Our target was YghG, a lipoprotein from Escherichia coli. The site ran across several of its helices and onto a neighboring strand, mixing nonpolar patches with polar and charged side chains.

The target sequence: CASHNENASLLAKKQAQNISQNLPIKSAGYTLVLAQSSGTTVKMTIISEAGTQTTQTPDAFLTSYQRQMCADPTVKLMITEGINYSITINDTRTGNQYQRKLDRTTCGIVKA

We began with this 76-residue minibinder: DLAAAAYFAAKFNGNGNFNPIAYIVYAQFYFDLRAIAKYERRKEEGEEETEEMREDERYVRVLMRAQEERLREARQ

Co-folded model of the target and the binder:
């Protein structure tokens, strides 16, 4: 039966749509520019701007972002429902790409 | 509005610099509230019960549970 996976896919789609309605979100040299769903995954794309205002490396930024996202009640509930977040930073200065996946394991969410 | 401001002030940690992670997370919090309000308006206006409307209801129920948890946390 596909009802659980269908529910997770639905939630991923709605989550991506909700986030997308309010993009871009810019802060401290990083900008969230895209939110999409693919299956049960919410894909989020962040760019690092070529300005002088980035105070954290992309890796340090992602670590902080992961910590705060994993603590957010909406994110916790979505992950419990079976979605995951794939967060990518494209560093426009270097062309490097950085990624983190947020799911039950990486957020340290205790199994029900 | 004052509860939202207090929540965000706590996330800044008091050093005066905007925490870029708190800003992105706090934007999600407001987007969740707006999504709930939009759904409630559609329901109040008598929008037809379509499959999309039922899908939106399922999504909004998760958002409402998250809001209840945020309020519980704020009281602590």

The binder's second helix lay against target I25, S27, F61 and Y65, while its third helix reached from target L10 and K14 across to P73 and M78. All the structures and effects on binding described here were predicted by a model, and none was measured at the bench. Each round mutated the best design so far, which we'll call the template.

## Round 1: P20→H and I21→S

At the start of the second helix, binder P20 rested on target A28 and F61, and binder I21 on target F61, S64, Y65 and Q68. The calculation was indifferent to replacing them, so the template stayed. The histidine hydrogen-bonded to target S27 and the serine to target S64, perhaps making up for lost nonpolar contact.

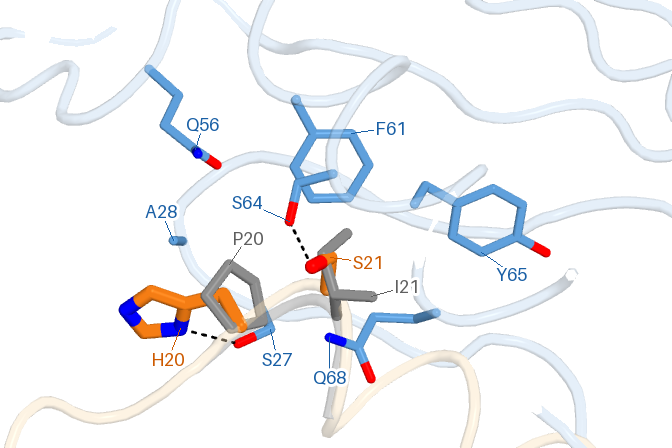
Binder mutations P20→H and I21→S, with old side chains in gray, new ones in orange, and target residues including S27, F61 and S64 in blue. Dashes in these pictures mark polar contacts in a single prediction; a bond that most other predictions lack is treated as absent in the text.

## Round 2: Y23→M and Y59→S

Binder Y23 touched target S27. In the third helix, binder Y59 lay among target L11, K14, Q15 and M78 and hydrogen-bonded to N18. This pair was disfavored by the calculation and dropped. Methionine kept S27 and added target I25, but serine reached only K14, so losing the large ring was the likelier cause.

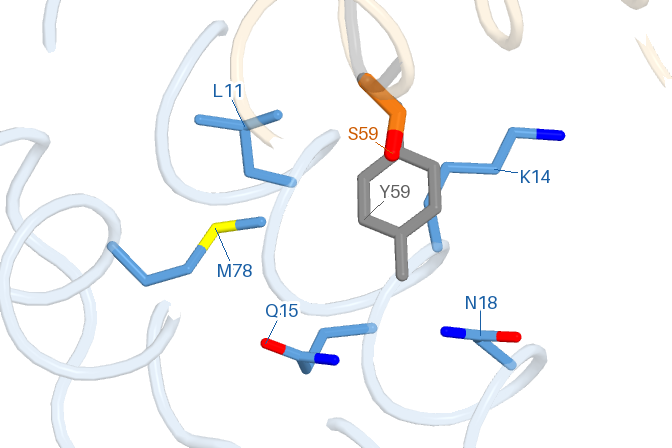
Binder Y59→S with target L11, K14, Q15, N18 and M78.

## Round 3: Y59→N and R70→K

The same tyrosine changed alongside binder R70, which formed a salt bridge with target D72, touched P73 and hydrogen-bonded to T74. The calculation strongly disfavored the result, and the template stood. The binder could no longer be placed reliably, leaving no contacts to interpret. Asparagine probably could not fill the tyrosine's space, though the lysine may have contributed.

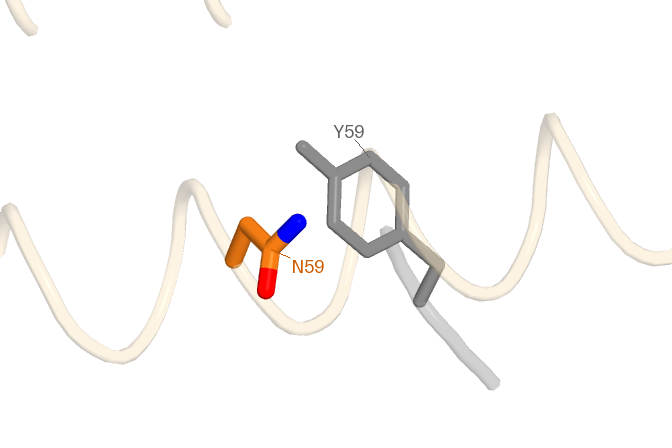
Binder Y59→N, with the earlier binder overlaid on the new pose.

## Round 4: K11→E, A27→I and L71→M

Of these binder residues, only A27 had a steady partner, target I25. The trio was neither favored nor disfavored, and was left behind. Isoleucine met that same residue, so its extra bulk apparently added little.

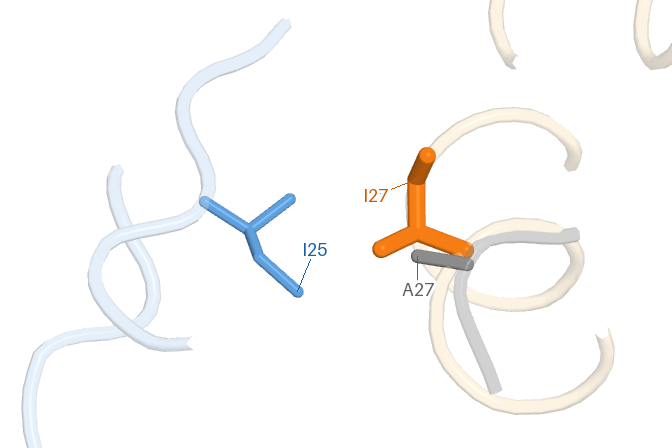
Binder A27→I beside target I25.

## Round 5: A22→S and Y23→D

Binder A22 grazed target Q68, while binder Y23 leaned on target S27. The calculation saw little difference, and the template held. Each new side chain hydrogen-bonded to its predecessor's partner, but binder V25 lost Q68. Such bonds may gain little because polar groups must give up water to form them.

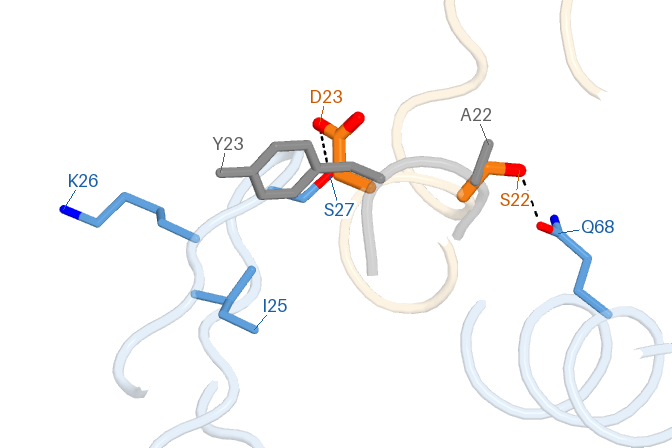
Binder A22→S and Y23→D with target I25, K26, S27 and Q68.

## Round 6: F31→S, K38→H and R70→L

Midway along the second helix, binder F31 covered target I19, N22 and I25. Binder K38 skimmed target Q21, and binder R70 paired with target D72. These mutations came out about level with the template and were not kept. Serine hydrogen-bonded to target N22 and the N18 backbone, histidine had no steady partner, and leucine retained only target P73. Neither the ring nor the salt bridge seemed indispensable, although the new bonds may have compensated.

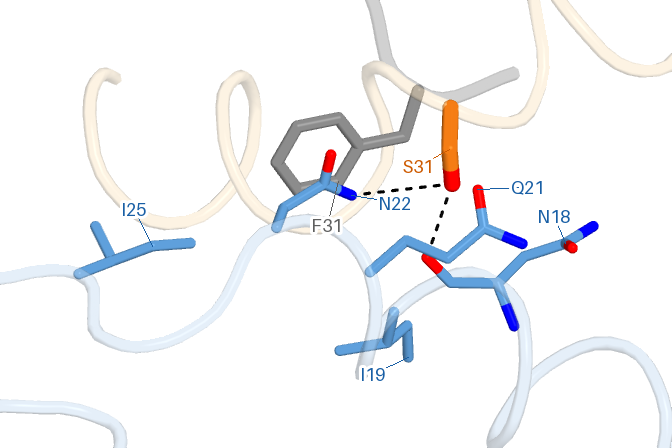
Binder F31→S with target N18, I19, Q21, N22 and I25.

## Round 7: F18→L, P20→F and L63→Y

Binder F18, in a loop, had no stable target contact. Binder P20 sat on target A28 and F61, and binder L63 brushed target T74 and M78. This combination was heavily disfavored by the calculation and discarded. No trustworthy arrangement emerged, so contacts could not explain it. Larger rings at 20 or 63 may have crowded the interface.

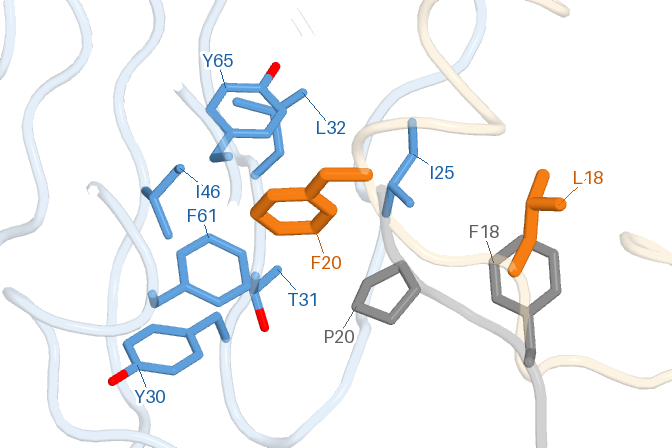
Binder P20→F and F18→L, with the earlier binder overlaid on the new pose, near target residues including Y30, L32, F61 and Y65.

## Round 8: I21→A and Q67→V

Binder I21 pressed against target F61, S64, Y65 and Q68, whereas binder Q67 had no regular partner. The calculation favored this pair, and it became the template. Alanine kept F61, S64 and Y65. Elsewhere, binder A22 settled onto target Q68, binder I24 gained target I25, and binder Y59 added a hydrogen bond to target Q15. Removing the branched side chain may have let the helix seat differently, though the two mutations were never separated.

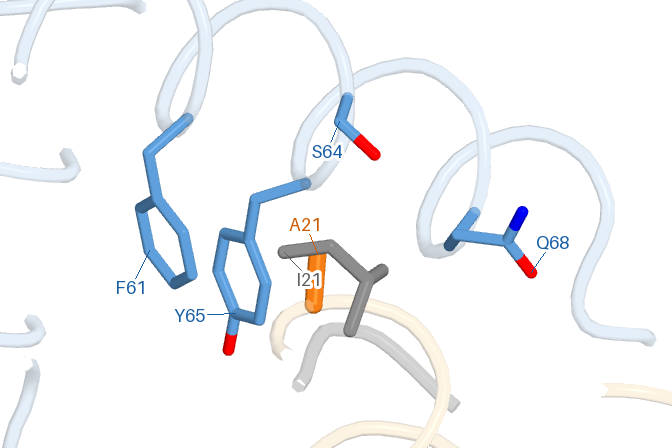
Binder I21→A with target F61, S64, Y65 and Q68.

## Round 9: A21→H and Y23→L

Binder A21 now faced target F61, S64 and Y65, and binder Y23 touched target I25 and S27. With no clear preference from the calculation, the template remained. Histidine hydrogen-bonded to target Q56 and S64, while leucine made only glancing contact. Position 21 could evidently hold something larger than alanine, with gains there possibly offsetting losses at 23.

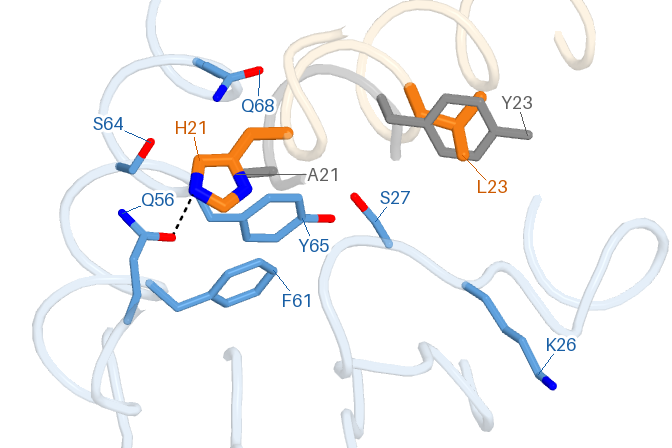
Binder A21→H and Y23→L with target residues including I25, S27, Q56 and S64.

## Round 10: E52→Q and Y59→W

Binder E52 formed a salt bridge with target K14, and binder Y59 hydrogen-bonded to target Q15 and N18 from its usual niche. The calculation sharply disfavored these mutations, and neither survived. Glutamine scarcely reached K14. Tryptophan still touched target L11, K14 and N18, but lost Q15, M78 and the hydrogen bonding. An aromatic ring alone seemed insufficient, although the broken salt bridge could share the blame.

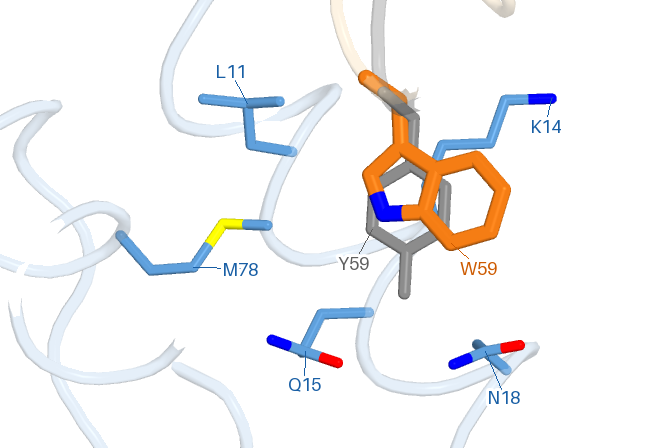
Binder Y59→W with target L11, K14, Q15, N18 and M78.

## Round 11: A10→E, Y23→T and I24→F

Binder A10, in the first helix, made no steady target contact. Binder Y23 and I24 both touched target I25 and S27, with the isoleucine also reaching target L32 and Y65. Slightly favored by the calculation, this set became the template. Threonine kept S27, and glutamate found no target partner. Phenylalanine retained the isoleucine's partners and added target K26, Y30, T31, I46 and F61. Filling that largely nonpolar pocket plausibly supplied the modest gain, but was not tested alone.

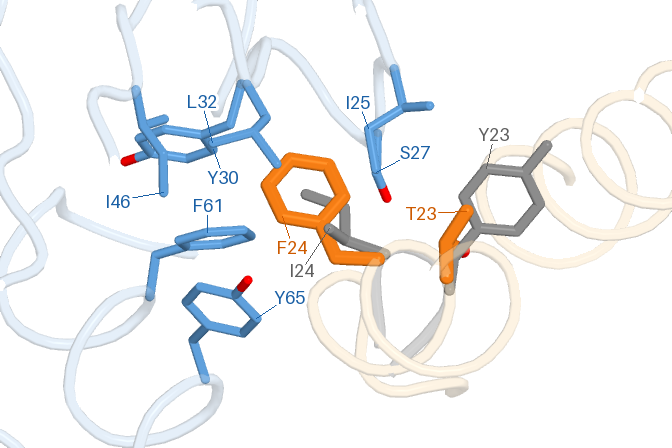
Binder I24→F and Y23→T with target I25, S27, Y30, L32, I46, F61 and Y65.

## Round 12: N13→L, Q28→N and F31→L

Binder N13 had no lasting target contact, binder Q28 hydrogen-bonded to target Y65, and the ring of binder F31 lay on target N22. The calculation disfavored the trio, which was set aside. The leucine at 31 still touched the target, but the shorter asparagine lost Y65, and binder F24 slipped off target K26 and S27. Since position 31 had earlier tolerated serine, reduced reach at 28 seemed the likelier explanation.

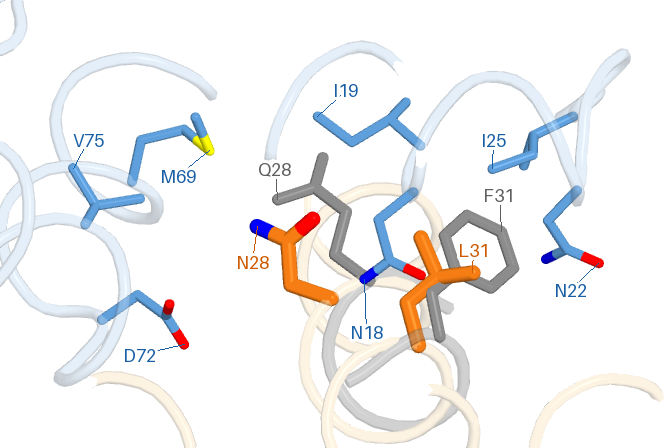
Binder F31→L and Q28→N with target residues including N18, N22, M69 and D72.

## Round 13: L2→Q, N19→L and E73→V

Binder L2 lacked a steady partner, the binder's loop residue N19 hydrogen-bonded to target S64, and binder E73 just reached target P73. The outcome was essentially a tie, leaving the template in place. The new leucine traded the S64 bond for contact with target Q68, apparently an even exchange.

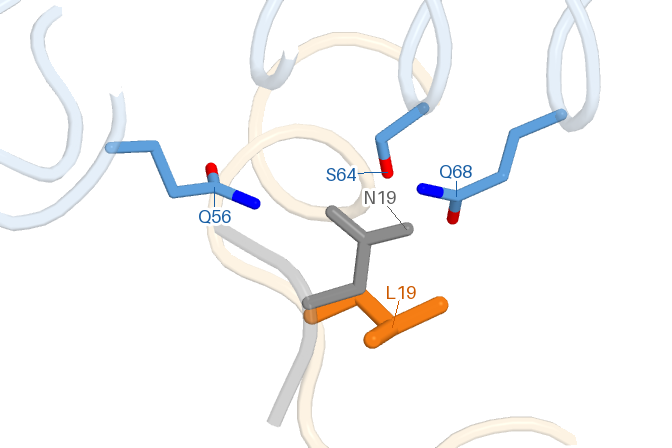
Binder N19→L with target Q56, S64 and Q68.

## Round 14: F29→Q and A66→G

Binder F29, in the second helix, had no consistent target contact, while binder A66, in the third, sat against target P73 and T74. This pair was favored by the calculation and carried forward. Glutamine hydrogen-bonded to target D72, glycine made only faint contact, and binder D32 switched its hydrogen bond from target T74 to N18. The new polar contact, the room left by glycine, or both may have helped.

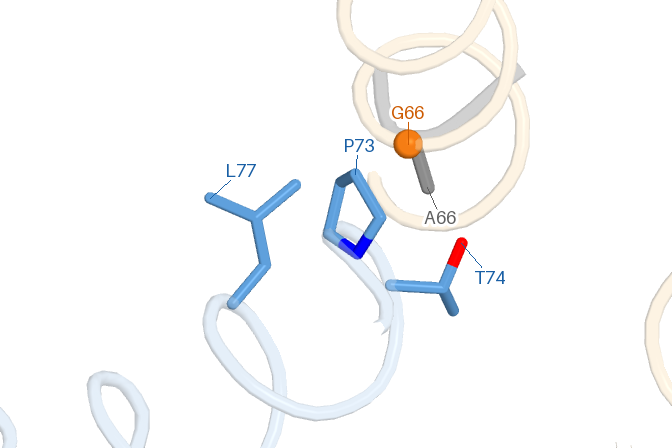
Binder A66→G with target P73, T74 and L77.

## What YghG wanted from a binder

The best design came from round 14 and carried A10→E, I21→A, Y23→T, I24→F, F29→Q, A66→G and Q67→V. The calculation strongly favored it over the starting design and predicted its interface with confidence.

Its sequence: DLAAAAYFAEKFNGNGNFNPAATFVYAQQYFDLRAIAKYERRKEEGEEETEEMREDERYVRVLMRGVEERLREARQ

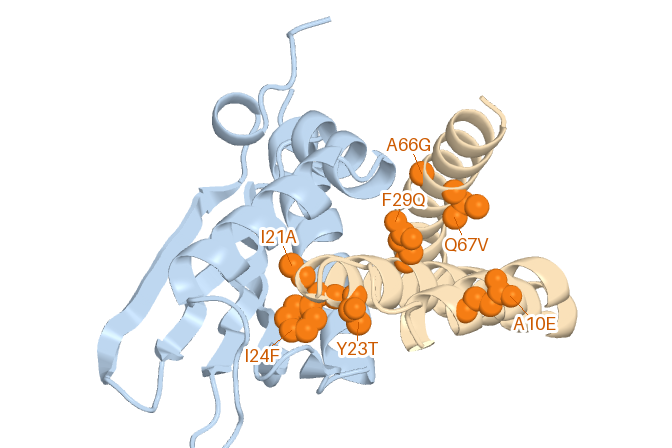
The whole final complex, with the target in pale blue, the binder in pale orange and side chains that differ from the start as orange spheres.

So what should we take away? The predictions favored two aromatic anchors on the binder. The better supported was tyrosine at 59, lying against target L11, K14 and M78 and hydrogen-bonding to Q15 and N18. Every design replacing it was disfavored, though each carried a second mutation. The other was phenylalanine at 24, in the pocket around target L32, I46, F61 and Y65.

Around these, the favored designs had glutamines at binder 28 and 29 reaching target Y65 and D72, and small residues at binder 21 and 66, although 21 also accepted histidine. Binder positions 19, 22, 23 and 27 appeared more forgiving, and extra hydrogen bonds did not reliably improve predicted binding. The predictions argued against serine, asparagine or tryptophan at 59 and, more tentatively, against shortening 28 or placing bulky aromatic rings at both 20 and 63.